# Nanobody recognition of a DUF3788 family protein

The starting nanobody lay along a strand of its target, a DUF3788 family protein from Blautia (possibly a single domain), with CDR3 against a helix. Structures and outcomes here were computed, and no affinity was measured.

Target: MQVYFITLVVIGRKEMREAELLIPLCSDYVQTVFKNTKVGNGQKWLMIEGRDREILQDVFSLLQLRIGK

Starting nanobody: QVQLVESGGGLVQPGGSLRLSCAASGFTDSSNTMGWFRQDPGKEREFVAALNVIVALMAYADSVKGRFTISRDNAKNTLYLQMNNPKPEDTAVYYCARDNEDSYYFTPSSYNYWGQGTQVTVSS

Here is the predicted structure of the unmutated complex.
């Protein structure tokens, strides 16, 4: 069974540099979303959707930069 | 004492709609993932949908995407499943579940708490 997910990941000013170092290790899709998302008020608001566990793992890695610290 | 109680099940015609509710009580935090599963007799529980409002994540089985919508009223501590355009194959017992570990595997084994279930029957 395939599962479809949608999530919104916010990368703020405080975690932006760490996010830029992490992104090259993420899937091609997440790298593309990051590249194409413009900075607004010092933040990137990443709309991420998919079915792949790899993409979901990338989402969790990015969320840890903001939540888990 | 933690508890999940489903309601809203019943008989619905194909193309109609039905809304399931899951009232949660006794939980000490509101940040965890909740979801809906369903089960036919003799089969394993099947993932339907999940929601975590803290990380703004919604997940759906492909079989219900575009027809079912998961939502939560945090003030009432109630999870909903809006079932639009139901089909006979959606007939099942529907269970509310909670994943306190926020594992996001969307499998029955990753959920810690379960309701008693509510029967949904879609007439053919």
């Amino acid at each position: 069974m395939q599962v479809y997910f949608i999530t919104l990941v916010v990368i703020g000013r405080k975690e932006m540099r760490e996010a830029e170092l992490l992104i090259p290790l993420c899937s091609d899709y997440v790298q593309t979303v990051f590249k194409n998302t413009k900075v607004g008020n010092g933040q990137k608001w990443l709309m991420i959707e998919g079915r792949d566990r790899e993409i979901l793992q990338d989402v969790f890695s990015l969320l840890q930069l903001r939540i888990g610290k | 004492q933690v508890q999940l109680v489903e309601s809203g099940g019943g008989l619905v015609q194909p193309g109609g709609s039905l809304r399931l509710s899951c009232a949660a009580s006794g939980f000490t935090d509101s940040s965890n993932t909740m979801g809906w599963f369903r089960q036919d007799p003799g089969k394993e529980r099947e993932f339907v949908a999940a929601l975590n409002v803290i990380v703004a994540l919604m997940a759906y089985a492909d079989s219900v995407k575009g027809r079912f919508t998961i939502s939560r009223d945090n003030a009432k501590n109630t999870l909903y499943l809006q079932m639009n355009n139901p089909k006979p194959e959606d007939t099942a017992v529907y269970y509310c579940a909670r994943d306190n570990e926020d594992s996001y595997y969307f499998t029955p084994s990753s959920y810690n708490y379960w309701g008693q279930g509510t029967q949904v029957t879609v007439s053919s």

Numbering is sequential along each chain, not an antibody scheme. Binder M58, Y60 and D62 paired backbones with target I6, Y4 and Q2, and D62 formed a salt bridge with target R51. CDR3 met target V3, R53, L56 and F60. Each step modified the parent sequence, the best design up to that point.

## Step 1: V55I, M58Y, D102N

In CDR2, V55 made a backbone hydrogen bond to target T7 and touched L63, while M58 paired with I6. D102 in CDR3 had no steady partner. The modelled interface improved, and all three swaps were kept. I55 added backbone pairing with target L8, Y58 retained the I6 bond, and N102 grazed F60. Longer strand pairing may have helped, but no swap was isolated.

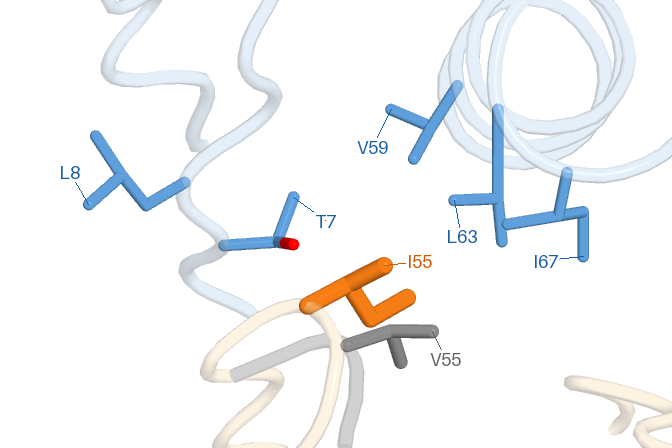
V55I near target T7, L8 and L63, with the old side chain gray, the new one orange and target residues blue. These views use one predicted model apiece and draw its polar contacts as dashes; the text goes by what most predictions agree on, which may be fewer bonds.

## Step 2: Y105E, F106Y

In CDR3, Y105 rested against target R53, and F106 against V3 and L56. The pair came out ahead in the prediction and was carried forward. E105 formed a salt bridge with R53 and Y106 retained V3, although I55 lost its pairing with target L8. Charge complementarity is a plausible but unproven contributor.

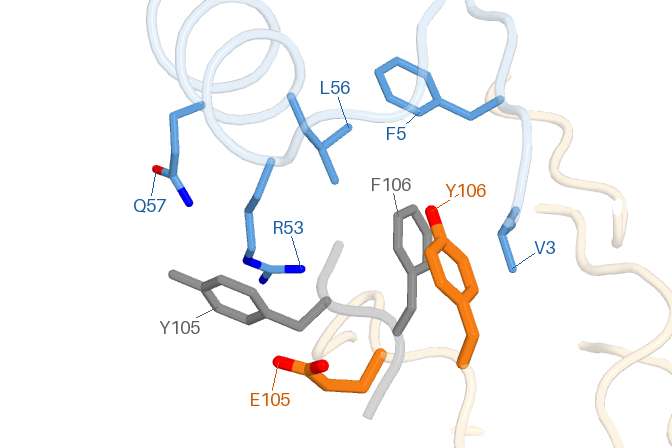
Y105E and F106Y beside target V3, R53 and L56.

## Step 3: A56V, L57Y, A59L

Within CDR2, A56 made a backbone hydrogen bond to target T7, L57 touched T7, and A59 touched F5. Enlarging all three was predicted to be severely damaging, so the parent sequence stood. No reliable binding pose emerged. The added bulk may have crowded the strand, but the responsible swap is unknown.

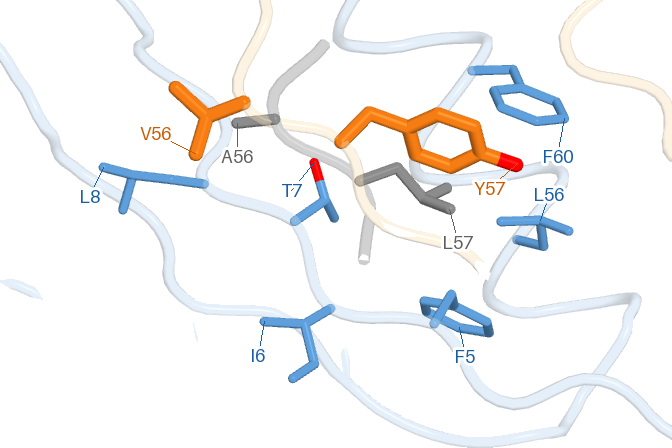
A56V and L57Y near target F5, T7 and L8.

## Step 4: A56F

Binder A56, with its backbone bond to target T7, became phenylalanine. This gave a better predicted binder and a new parent sequence. F56 made the same bond, so the contacts did not explain the gain.

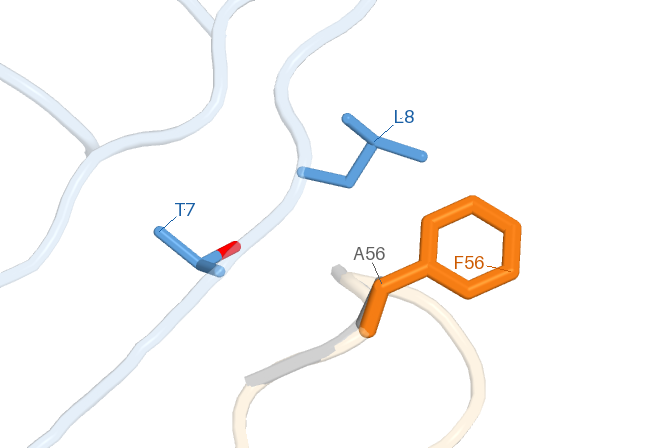
A56F beside target T7 and L8.

## Step 5: Y104G

Y104 in CDR3 lay against target F60 and made a backbone hydrogen bond to R53. Removing its side chain was predicted to be advantageous, and glycine stayed. G104 only brushed target L56 and F60, and binder F56 and S103 lost backbone bonds. However, I54 now reached target L63, while I55 met V9 and paired again with L8. Removing the ring probably let the binder settle differently.

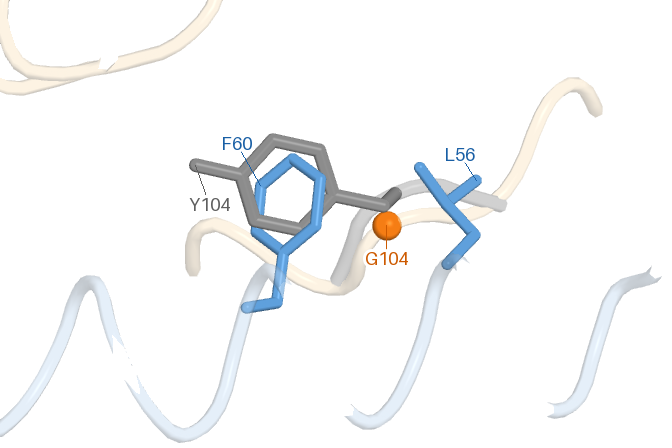
Y104G near target L56 and F60, with the old binder laid onto the new pose.

## Step 6: I54A

I54 in CDR2 nestled against L63 and I67 on the target helix. With alanine the modelled interface deteriorated, and the swap was dropped. A54 held no steady contact, and neighboring I55 lost its hold on target L8 and V9. A methyl group seemed too short for this hydrophobic patch.

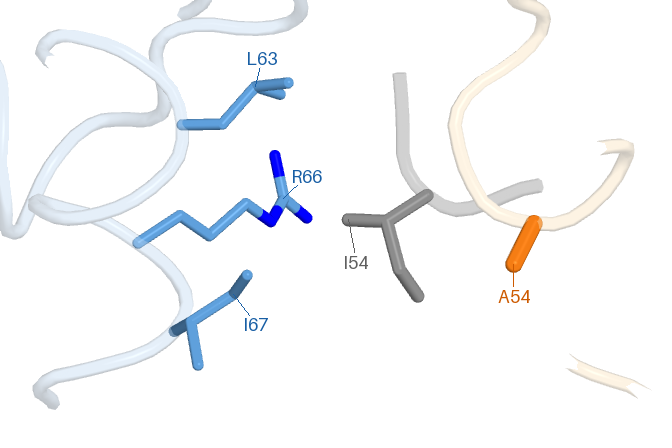
I54A beside target L63, R66 and I67.

## Step 7: I54V, Y58L, S103G

Binder I54 touched target L63 and I67, Y58 paired with I6, and S103 grazed F60. The triple swap fell far behind in the prediction and was discarded. The binder could not be placed with confidence, leaving no contacts to interpret.

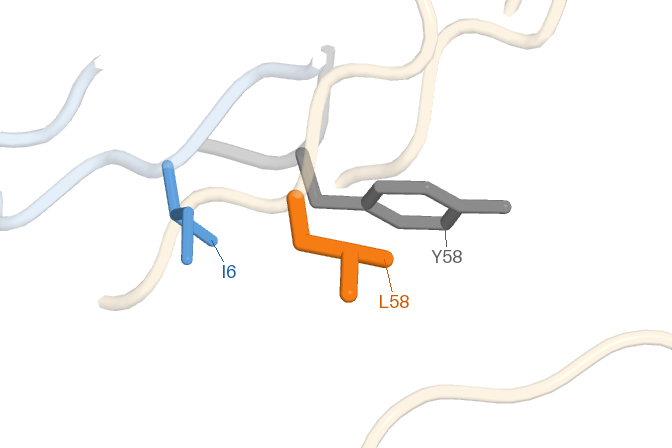
Y58L beside target I6.

## Step 8: Y106L

Y106 in CDR3 now lay against target V3 and L56. The leucine variant was expected to be a stronger binder and became the parent sequence. L106 retained only L56, while binder N102 gained a backbone hydrogen bond to target Q64. A smaller hydrophobic side chain may have let the loop fit the helix better.

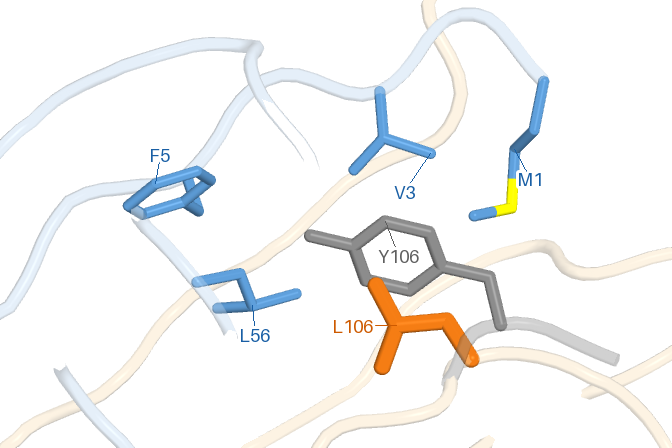
Y106L near target V3, F5 and L56.

## Step 9: E105Y

Binder E105 held the salt bridge with target R53. Restoring tyrosine left the prediction about level, and glutamate remained. Y105 made a backbone hydrogen bond to R53 and leaned on Q57, apparently compensating for the lost charge pair.

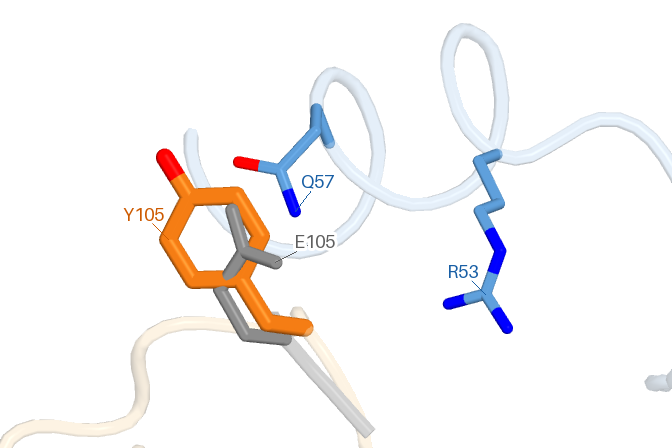
E105Y beside target R53 and Q57.

## Step 10: Y58L

Binder Y58 paired its backbone with target I6. Leucine was predicted to be tolerated but was not adopted. The bond persisted, as suits a main-chain interaction. This suggested that the loss in step 7 involved the other swaps, although the parent sequence had since changed.

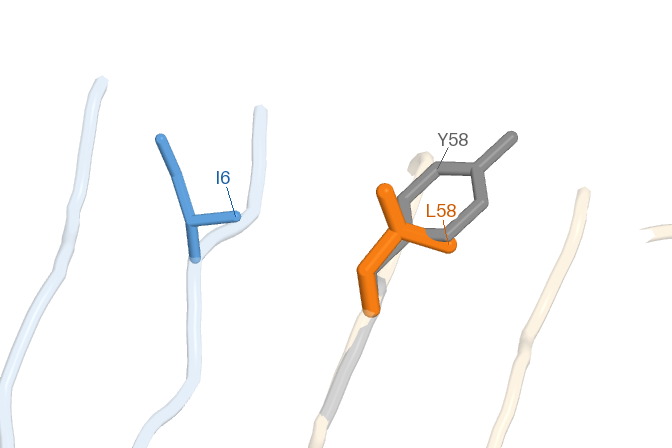
Y58L next to target I6.

## Step 11: Y58F

This swap removed the hydroxyl from Y58, the partner of target I6. The modelled interface was essentially unchanged, and tyrosine stayed. F58 preserved the pairing, again implying that the backbone mattered most here.

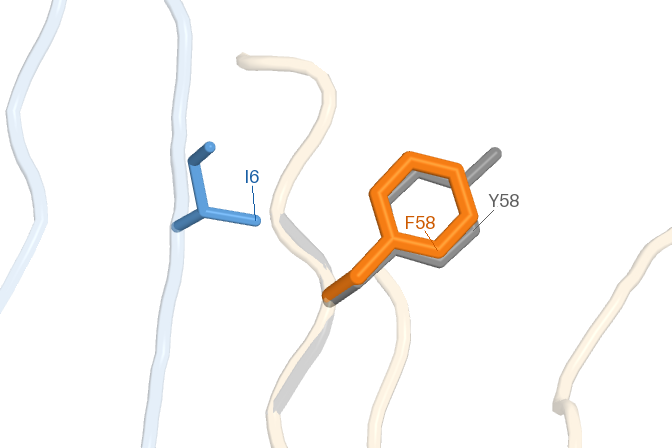
Y58F beside target I6.

## Step 12: S103T, G104F

Both S103 and G104 in CDR3 now made backbone hydrogen bonds to target Q57. Replacing them gave a much poorer predicted binder, which was set aside. T103 had no steady partner. F104 pressed against target L56, F60 and L63, but CDR2 lost contacts with V9, F60 and L63. The ring may have displaced CDR2, though threonine could share the blame.

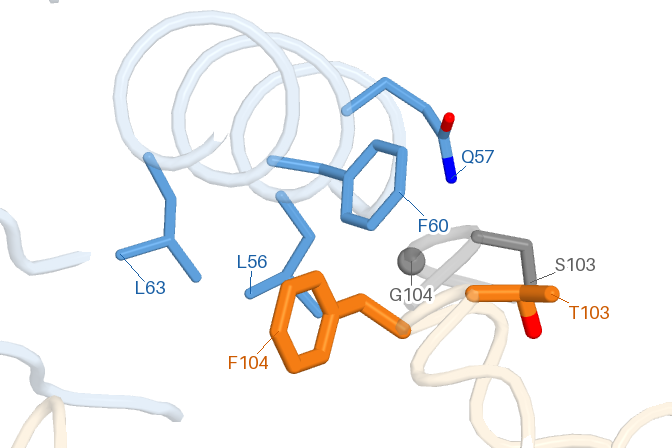
S103T and G104F near target L56, Q57, F60 and L63.

## Step 13: F56T

F56 in CDR2 by now rested on target L8. Threonine came out about even in the prediction, and phenylalanine was retained. T56 merely skimmed target I6, T7 and L8, so aromatic packing appeared dispensable.

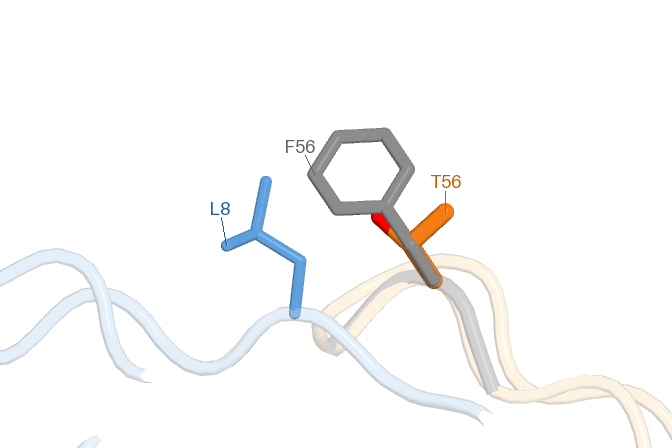
F56T beside target L8.

## Step 14: S103P

Binder S103 made a backbone hydrogen bond to target Q57. The modelled interface deteriorated sharply with proline, so serine stayed. P103 only grazed target Q64, and neighboring N102 lost F60, L63 and Q64. New contacts, including a salt bridge from E101 to target K69, did not compensate. Proline restricts the backbone and lacks an amide hydrogen, which probably disrupted the loop's fit.

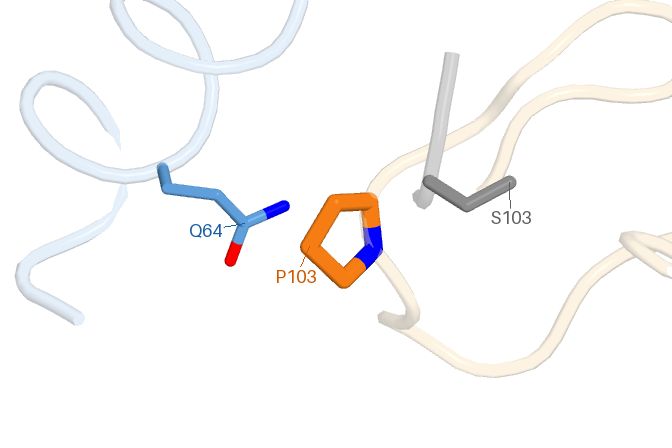
S103P near target Q64.

## Step 15: F56A, G104L

Binder F56 touched target L8, and G104 was hydrogen-bonded to Q57. The double variant was expected to be a far weaker binder and was rejected. A56 scarcely reached the strand. L104 met target V59 and F60, while binder L57 and N102 lost F60, and N102 also lost Q64. Crowding at 104 again seemed likely, but this variant also undid the favorable swap of step 4.

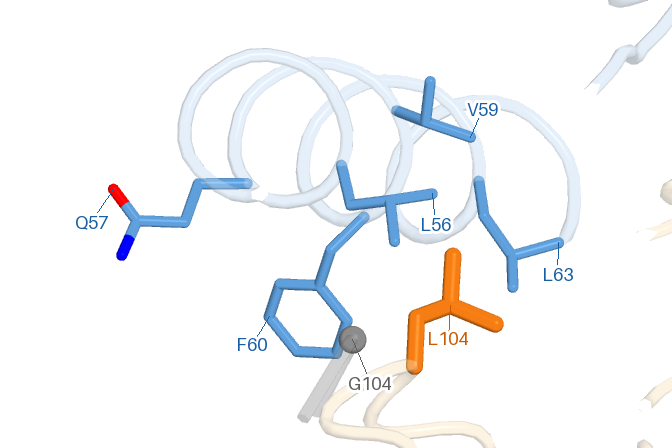
G104L near target Q57, V59 and F60.

## Step 16: I54A

Binder I54, still against target L63 and I67, was shortened again, now with L106 present. Alanine came out behind in the prediction, and isoleucine remained. A54 only brushed target L63 and R66, supporting the inference that this position needed hydrophobic reach.

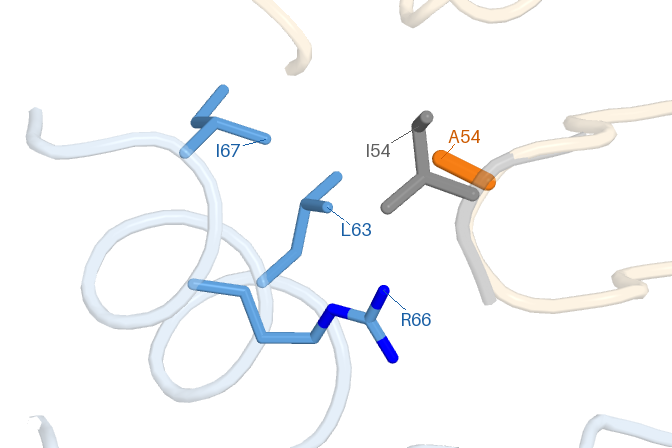
I54A near target L63, R66 and I67.

## What this target wants from a binder

The best design carried V55I, A56F, M58Y, D102N, Y104G, Y105E and F106L. It was a far better predicted binder than the start, with a confidently modelled interface.

Final nanobody: QVQLVESGGGLVQPGGSLRLSCAASGFTDSSNTMGWFRQDPGKEREFVAALNVIIFLYAYADSVKGRFTISRDNAKNTLYLQMNNPKPEDTAVYYCARDNENSGELTPSSYNYWGQGTQVTVSS

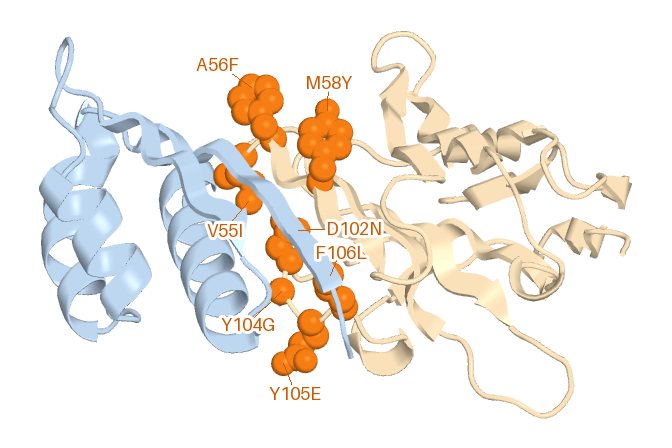
The final complex, with the target pale blue, the binder pale orange and side chains that differ from the start as orange spheres.

The predictions favored a binder that paired with the target strand and the loop before it through the backbones of positions 55, 58, 60 and 62. Position 58 accepted tyrosine, phenylalanine or leucine, and 56 accepted phenylalanine or threonine. Hydrophobic side chains at 54, 55 and 57 covered target F5, V9, F60, L63 and I67, with isoleucine preferred over alanine at 54.

Along the helix, they favored a compact CDR3: N102 bonded to target Q64, S103 and G104 to Q57, and leucine at 106 against L56. Either glutamate or tyrosine at 105 suited target R53. They argued against alanine at 54, proline at 103, bulk at 104, and enlarging 56, 57 and 59 together.